# Replacements in a nanobody against a BlaI/MecI/CopY family regulator

The starting design is a 119-residue nanobody (VHH) set against a BlaI/MecI/CopY family transcriptional regulator from Bradymonadaceae.

Target sequence: MNADVSHLGELEMTVLEYVWEHGESDVKSAHRAFGEERGITHNTVQSTFKRLWTKKLLSRHKKGHAYIYSQRVDRRELTELLVGELVAETDMHVALEAFVNLADRAGAGTLDALEALIAAKRQASDESQ

Starting design: EVQLVESGGGLVQPGGSLRLSCAASGRNFSGFFMGWFRQAPGQEREFVALISPLGSIIDYSDSAKGRFTISRDNAKNTVYLQMNSLKPEDTGVYFCAARRLLDPNFYYWGQGTQVTVSS

Structure prediction before any mutation:
Amino acid sequence: MNADVSHLGELEMTVLEYVWEHGESDVKSAHRAFGEERGITHNTVQSTFKRLWTKKLLSRHKKGHAYIYSQRVDRRELTELLVGELVAETDMHVALEAFVNLADRAGAGTLDALEALIAAKRQASDESQ
Amino acid sequence: EVQLVESGGGLVQPGGSLRLSCAASGRNFSGFFMGWFRQAPGQEREFVALISPLGSIIDYSDSAKGRFTISRDNAKNTVYLQMNSLKPEDTGVYFCAARRLLDPNFYYWGQGTQVTVSS
């Protein structure tokens, strides 16, 4: 099988963000909201919703003759899933070093923010024990 | 690249329970969606249950809901299927399968374990 790391296309992210903002959507509403202005057909928006549903990132239920799509993951969960796949495709030490280097390059205070997140996570784990 | 080995199948009476295990070897277990499928003789393979890499997304087929529980232990590279209130129609070969996060197709499959529910 292909060893490429998973990623979401621009339109897939657009659909997810629309659903996150509105809670749920049918294809017609989404097409009207962002598809028409971008020159994207209804069928292309529909297939994008279906792809996200088959990937388990959206849920859907039938209402009349149309599907209504809802979020299955929020932005935090999606980020965790994508990071988790990246970590699974590489060495954990390499991944952590990359995160630290990215935080260092992001500017003042970002390393402190990372340290605070680690501390909070450790305290949460201790309290659960 | 990943090998999946099921165990825990057997013969059980209706109403009984079985716990299936799927041991994964190779890299990337913690990044895979894991699933259970089953196949009765003369039937197509059908979905039973699915669990996401972090366990936050869990799906069941209609026939499995309320009776079966999927779980995973990423430290042991193992996925489980607890099957309760078993019925004769649950009889079949149960397969463990894996897919990547954003690829809906399951490309990695175990050899299967036989589950037989009969009086």
């Amino acid at each position: 099988m292909n060893a490429d790391v998973s990623h979401l296309g621009e339109l897939e992210m657009t659909v997810l963000e629309y659903v996150w903002e509105h809670g749920e959507s049918d294809v017609k509403s989404a097409h009207r909201a962002f598809g028409e202005e971008r020159g994207i057909t209804h069928n292309t928006v529909q297939s994008t919703f279906k792809r996200l549903w088959t990937k388990k990132l959206l849920s859907r239920h039938k209402k009349g003759h149309a599907y209504i799509y809802s979020q299955r993951v929020d932005r935090r969960e999606l980020t965790e899933l994508l990071v988790g796949e990246l970590v699974a495709e590489t060495d954990m030490h390499v991944a952590l070093e990359a995160f630290v280097n990215l935080a260092d390059r992001a500017g003042a205070g970002t390393l402190d923010a990372l340290e605070a997140l680690i501390a909070a996570k450790r305290q949460a784990s201790d309290e659960s024990q | 690249e990943v090998q999946l080995v099921e165990s825990g199948g057997g013969l059980v009476q209706p109403g009984g329970s079985l716990r299936l295990s799927c041991a994964a070897s190779g890299r990337n277990f913690s990044g895979f969606f894991m699933g259970w499928f089953r196949q009765a003789p003369g039937q197509e393979r059908e979905f039973v249950a699915l669990i996401s890499p972090l366990g936050s997304i869990i799906d069941y087929s209609d026939s499995a809901k309320g009776r079966f529980t999927i779980s995973r232990d990423n430290a042991k590279n193992t996925v489980y299927l607890q099957m309760n209130s078993l019925k004769p129609e649950d009889t079949g070969v149960y397969f463990c399968a894996a897919r990547r996060l954003l690829d809906p197709n399951f490309y990695y499959w175990g050899q299967g374990t036989q589950v037989t529910v009969s009086s």

Structures and binding effects here are model predictions, and experiments might show otherwise. Numbering is sequential along each chain, and residues are the binder's unless marked as the target's.

CDR2 lies along target Lys56, Arg72, Val73, Glu80 and Leu81. CDR3 reaches target Ser6 to Leu8, Thr54, Lys55 and the helix spanning Leu81 to Glu89, while CDR1 touches target Lys56 and Ala88. Each step modifies the baseline, the best design so far.

## L101M and P104Y

In CDR3, Leu101 packs against target Leu81, Leu82 and Glu85, and Pro104 against target Thr54. In this binder, L101M with P104Y greatly reduces predicted binding, and both are dropped. Tyr104 still meets target Thr54, but Met101 loses target Glu85, including a backbone hydrogen bond. Both replacements may loosen the loop.

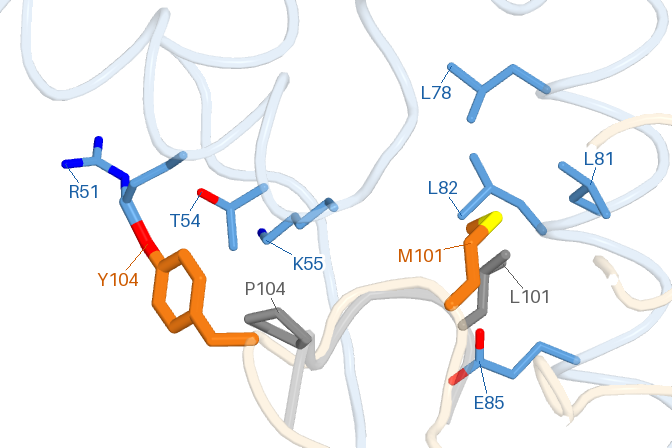
L101M and P104Y near target Thr54, Leu81, Leu82 and Glu85, with old side chains gray, new ones orange and target residues blue. Each close-up shows one of several predicted models, with close polar atoms joined by dashes; a bond that most other predictions lack is treated as absent in the text.

## I58F

Ile58 in CDR2 hydrogen-bonds through its backbone to target Arg72. I58F gives a looser predicted binder than the baseline and is discarded. The bond persists, so the contacts leave the loss unexplained.

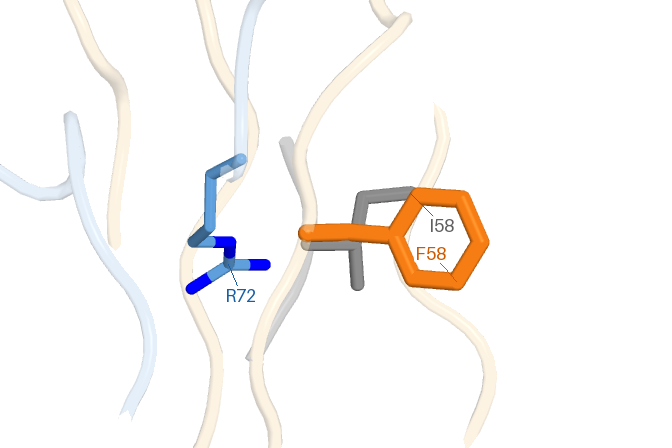
I58F beside target Arg72.

## L54Y and R99W

Leu54 in CDR2 rests on target Glu80, and Arg99 in CDR3 hydrogen-bonds to the backbone of target Lys55. With L54Y and R99W, the binder is predicted to hold less firmly, so neither stays. Both rings only graze the target, the pose shifts, and Asp59 loses its salt bridge to target Lys56. Either ring may fit poorly.

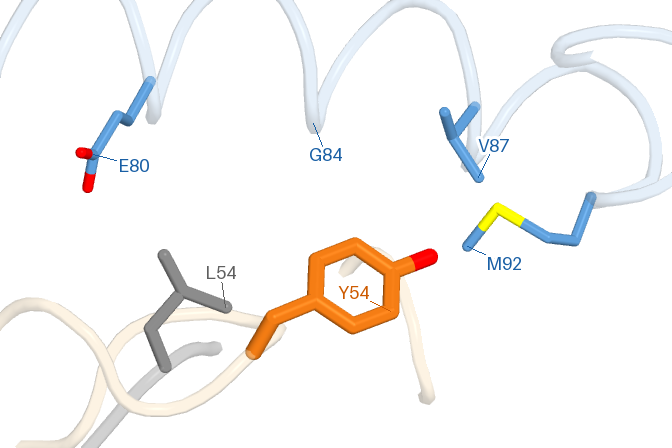
L54Y with target Glu80, Gly84, Val87 and Met92.

## N28R and L50K

Asn28 in CDR1 contacts target Ala88, and Leu50 in CDR2 contacts target Lys56. N28R with L50K sharply weakens predicted affinity, and the baseline stands. No reliable pose emerges. Lys50 might repel target Lys56, though its effect is not isolated.

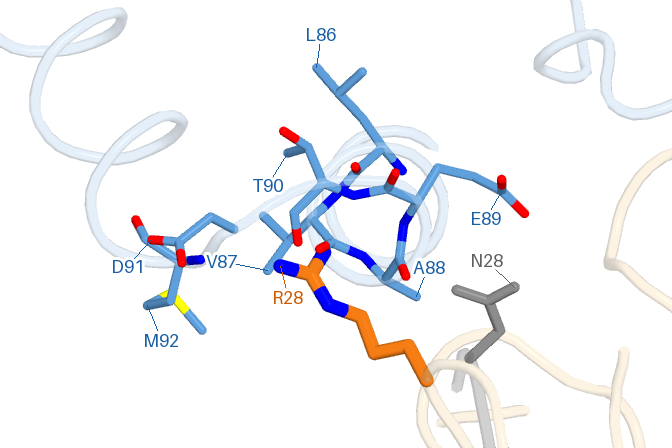
N28R laid onto the earlier pose, near target Ala88 and Glu89.

## S30G and L102V

Ser30 in CDR1 brushes target Ala88, while Leu102 in CDR3 packs against target Ser6, His7, Leu8, Lys55 and Leu82. S30G with L102V barely alters predicted binding and is not adopted. Val102 reaches only target Ser6 and His7. New salt bridges, from Arg27 to target Glu89 and Arg100 to target Glu85, may offset the lost packing.

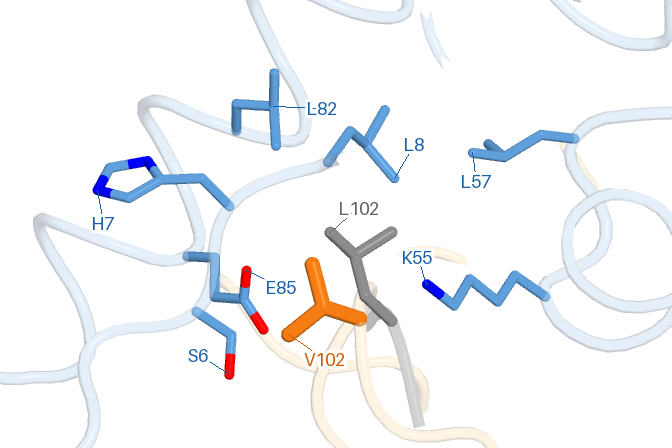
L102V among target Ser6, His7, Leu8, Lys55 and Leu82.

## I57R and L102N

Ile57 in CDR2 lies against target Val73, and Leu102 beside target Ser6 to Leu8. I57R with L102N yields a far looser predicted binder and is set aside. The variant cannot be placed with confidence. Both positions give up hydrophobic side chains, and either could be responsible.

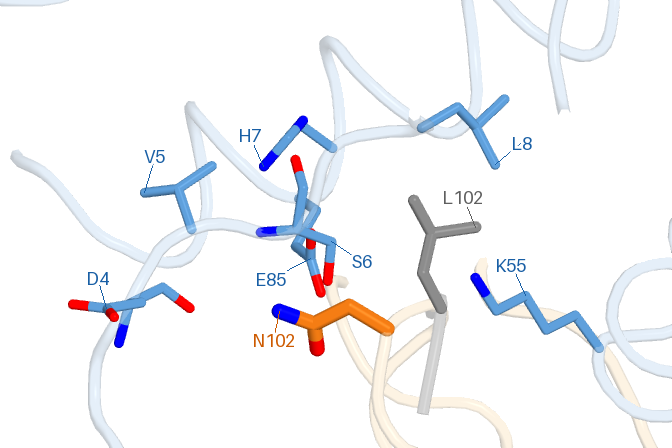
L102N laid onto the earlier pose, near target Ser6, His7 and Leu8.

## F33Y and D59P

Phe33 in CDR1 packs against target Lys56, and Asp59 in CDR2 forms salt bridges with target Lys56 and Arg72. With F33Y and D59P, the modelled hold is much less firm, and both are dropped. No dependable pose is found. Proline removes the charge and constrains the backbone, a plausible but unisolated cause.

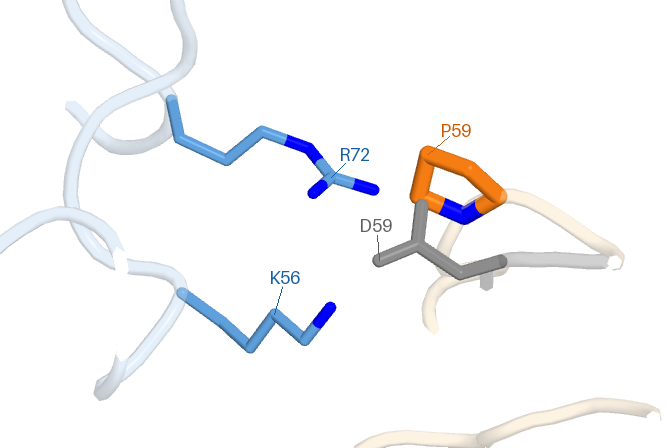
D59P laid onto the earlier pose, beside target Lys56 and Arg72.

## S56G and L102F

Ser56 in CDR2 skims target Glu77, and Leu102 sits between target Leu8, Lys55 and Leu82. S56G with L102F weakens predicted affinity and is not kept. Phe102 retains leucine's partners, but Arg99 loses its bond to target Lys55 and Leu101 leaves target Leu82. The ring may crowd its neighbors, or glycine may slacken CDR2.

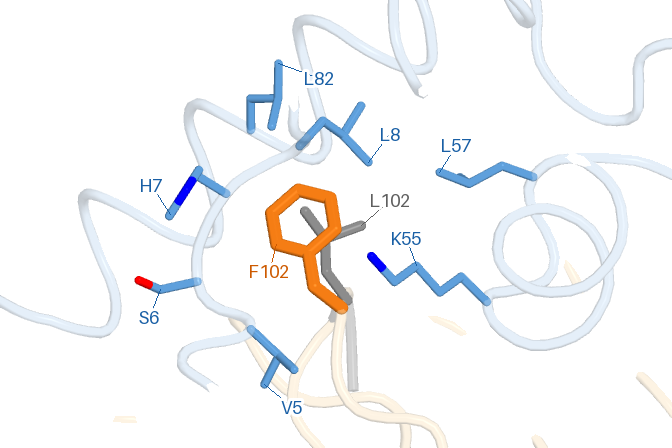
L102F among target Ser6, His7, Leu8, Lys55 and Leu82.

## L54N

Leu54 lies on target Glu80. In this binder, L54N boosts predicted binding and enters the baseline. Asn54 packs against target Leu81, and Ile57 gains target Lys56. A small polar residue probably suits this acidic edge better than leucine.

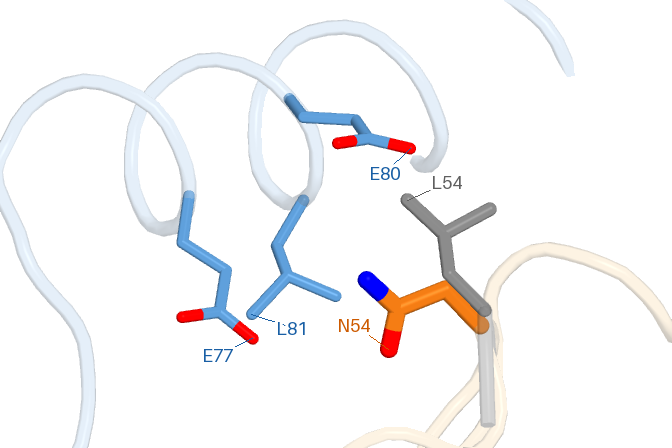
L54N near target Glu77, Glu80 and Leu81.

## G31N and L102D

Gly31 in CDR1 lightly touches target Glu85 and Ala88, and Leu102 now contacts target His7, Leu8 and Leu82. G31N with L102D gives a looser predicted binder, and the baseline stands. Asn31 hydrogen-bonds to target Glu89 and Asp102 to target His7 and Lys55, but Phe33 and Ile57 leave target Lys56, and Leu101 loses its bond to target Glu85. These losses, or a charge near target leucines, may outweigh the gains.

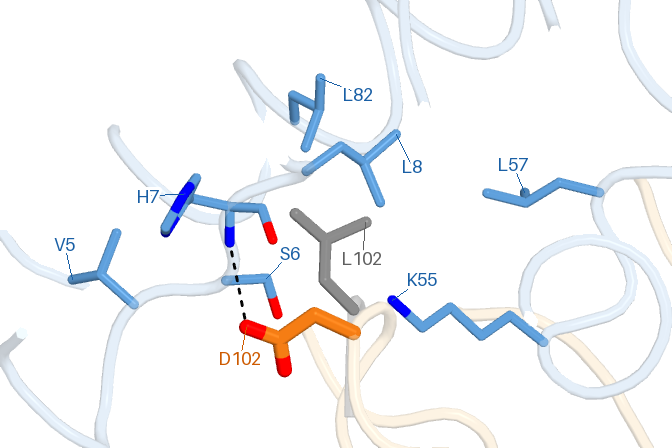
L102D among target Ser6, His7, Leu8 and Lys55.

## G31Y and F33Q

Gly31 sits close to the target helix at Glu85 and Ala88, and Phe33 against target Lys56. With G31Y and F33Q, the binder is predicted to hold far less firmly, so both are dropped. The pose becomes uncertain. Tyrosine may lack room, or the Phe33 ring may be missed.

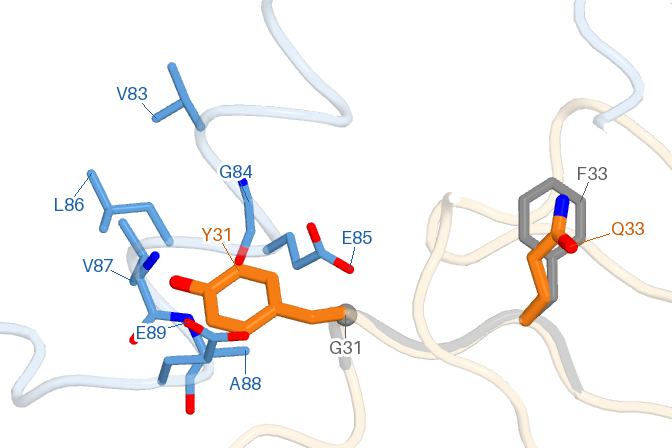
F33Q and G31Y laid onto the earlier pose, beside target Val83 to Glu89.

## S56R

Ser56 now hydrogen-bonds to target Glu77. S56R improves predicted affinity and joins the baseline. Arg56 forms a salt bridge with target Glu80, although Ile57 slips off target Lys56. A long cation likely complements these glutamates.

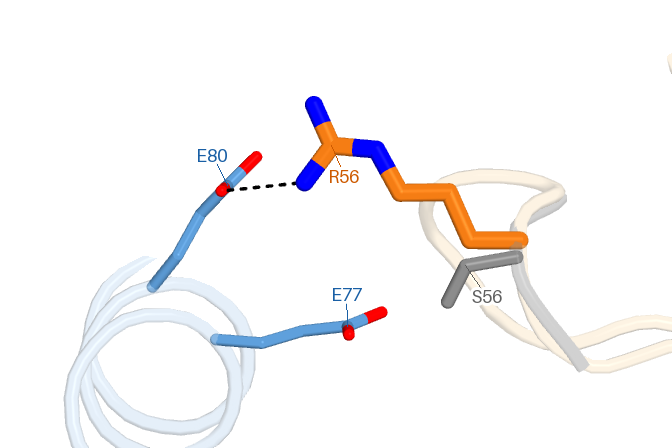
S56R with target Glu77 and Glu80.

## N28G and L102Q

Asn28 now rests on target Glu89, and Leu102 on target Ser6, His7, Leu8 and Leu82. N28G with L102Q boosts predicted binding, and both are carried forward. Gly28 forms a backbone-to-backbone hydrogen bond with target Ala88. Gln102 bonds to the backbone of target His7 and, through its own backbone, to target Ser6 and Lys55, while Leu101 picks up target Leu8. Closer approach in CDR1 and polar pairing in CDR3 may both help, but their shares are unknown.

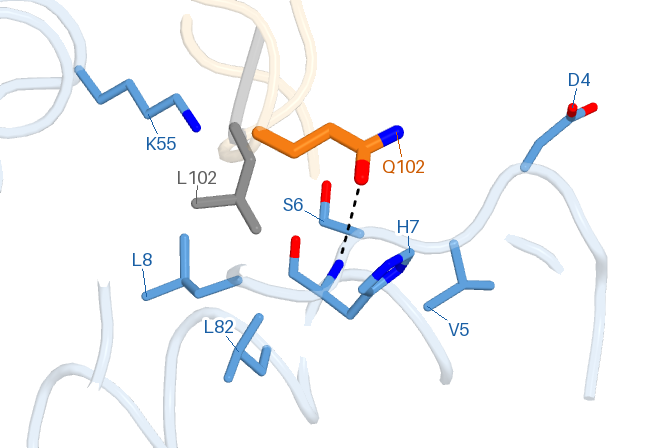
L102Q among target Ser6, His7, Leu8 and Lys55.

## F33Y

Phe33 now only grazes target Lys55 and Lys56. F33Y alone gives a looser predicted binder and is discarded. Tyr33 packs against target Lys56, but Arg99 moves from target Lys55 to Thr54, and Leu101 loses target Leu8. The added hydroxyl may displace CDR3.

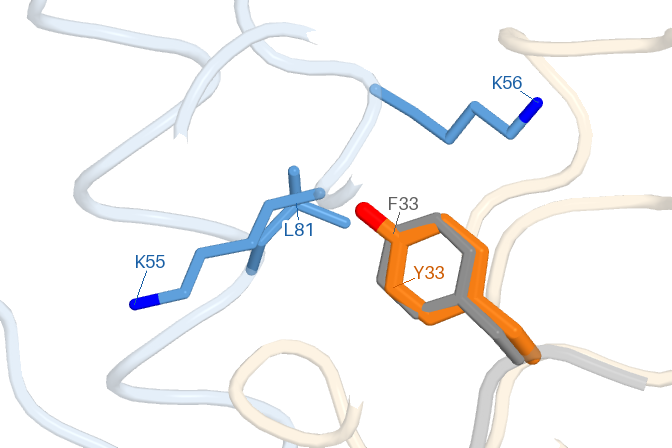
F33Y near target Lys55, Lys56 and Leu81.

## F32K

Phe32 in CDR1 makes slight contact with target Glu89. With F32K, the predicted hold is about as firm, and the baseline is unchanged. Lys32 forms a salt bridge with target Glu89, while Pro104 leaves target Lys55. The bridge may add little because Arg100 already pairs with that glutamate.

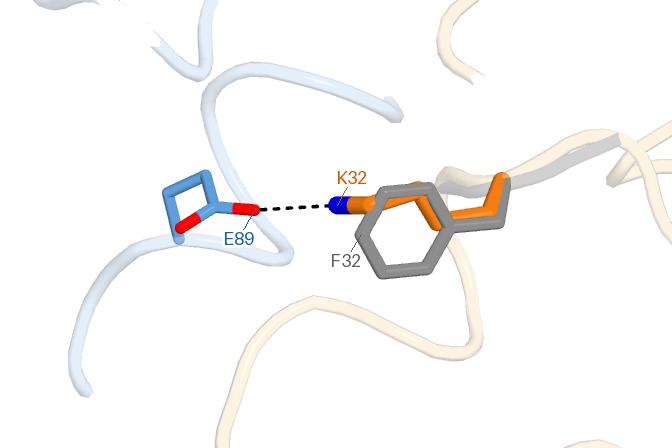
F32K beside target Glu89.

## P53F

Pro53 in CDR2 packs against target Leu81. P53F greatly weakens predicted affinity and is dropped. Phe53 also reaches target Glu80 and Gly84, but Leu101 loses target Leu8 and Gln102 its bond to target His7. The larger ring may lever CDR3 away.

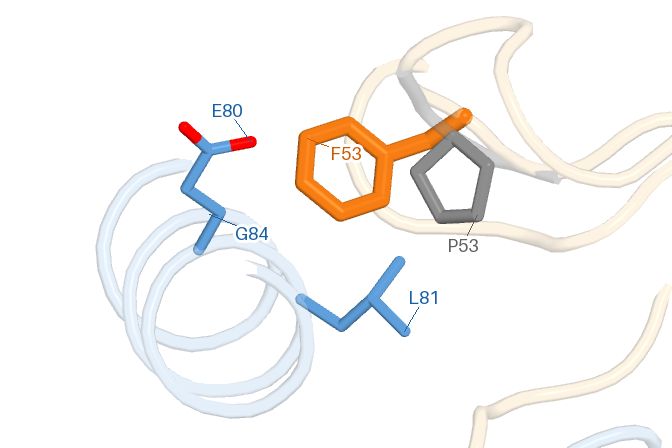
P53F against target Glu80, Leu81 and Gly84.

## N54L and R99W

Asn54 now hydrogen-bonds to target Glu77, and Arg99 both bonds to and packs against target Lys55. N54L with R99W greatly reduces predicted binding, so neither stays. No trustworthy pose results. Leucine has already scored below asparagine here, and tryptophan probably cannot replace arginine's reach to the target backbone.

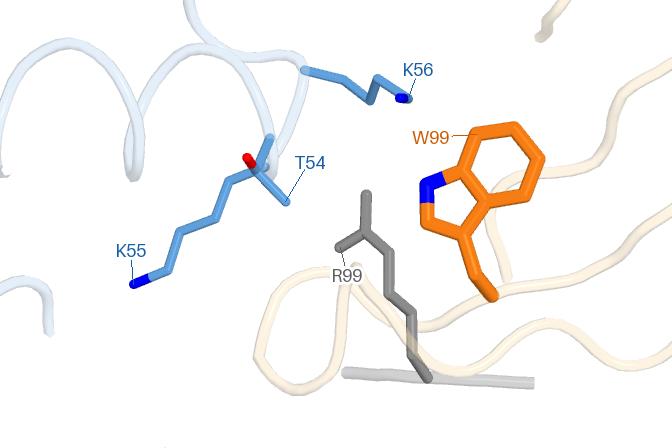
R99W near target Thr54, Lys55 and Lys56.

## R100G

Arg100 in CDR3 hydrogen-bonds to the backbone of target Asp4, packs against target Asp4 and Glu85, and forms a salt bridge with target Glu89. R100G gives a looser predicted binder and is not kept. Gly100 only brushes target Glu85, and Arg99, Leu101 and Gln102 each lose contacts. Arginine appears both to match the acidic patch and to steady the loop.

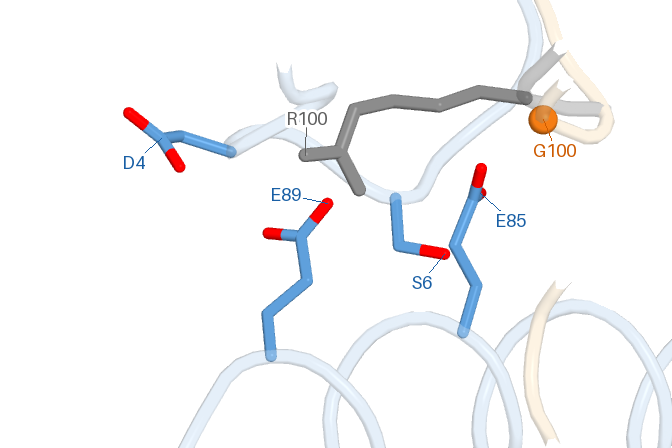
R100G with target Asp4, Ser6, Glu85 and Glu89.

## The resulting design

The best design carries N28G, L54N, S56R and L102Q. It is predicted to bind far better than the start, with a confidently modelled interface.

Final sequence: EVQLVESGGGLVQPGGSLRLSCAASGRGFSGFFMGWFRQAPGQEREFVALISPNGRIIDYSDSAKGRFTISRDNAKNTVYLQMNSLKPEDTGVYFCAARRLQDPNFYYWGQGTQVTVSS

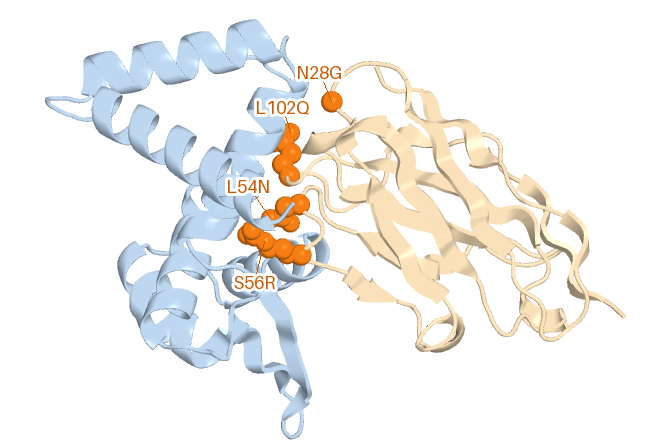
The final complex, with the target pale blue, the binder pale orange and side chains that differ from the start as orange spheres.

## What the target wants

The predictions favor charge matched to each patch: Arg56 at target Glu80, Arg100 at target Glu89, and Asp59 between target Lys56 and Arg72. Small, polar Asn54 suits target Glu77. Compact nonpolar residues supply the packing, with Leu101 against target Leu8, Leu57, Leu81 and Leu82, Pro53 on target Leu81, and Leu50 and Ile57 on target Lys56. Arg99 reaches the backbone of target Lys55. Gly28 and Gln102 add hydrogen bonds involving backbone and are favored as a pair.

The predictions disfavor phenylalanine at 53 or 58, tyrosine at 33 and glycine at 100. Tryptophan at 99 and proline at 59 also look unfavorable, though they are tried only alongside other replacements. Extra contacts appear to offer little when they unsettle CDR3.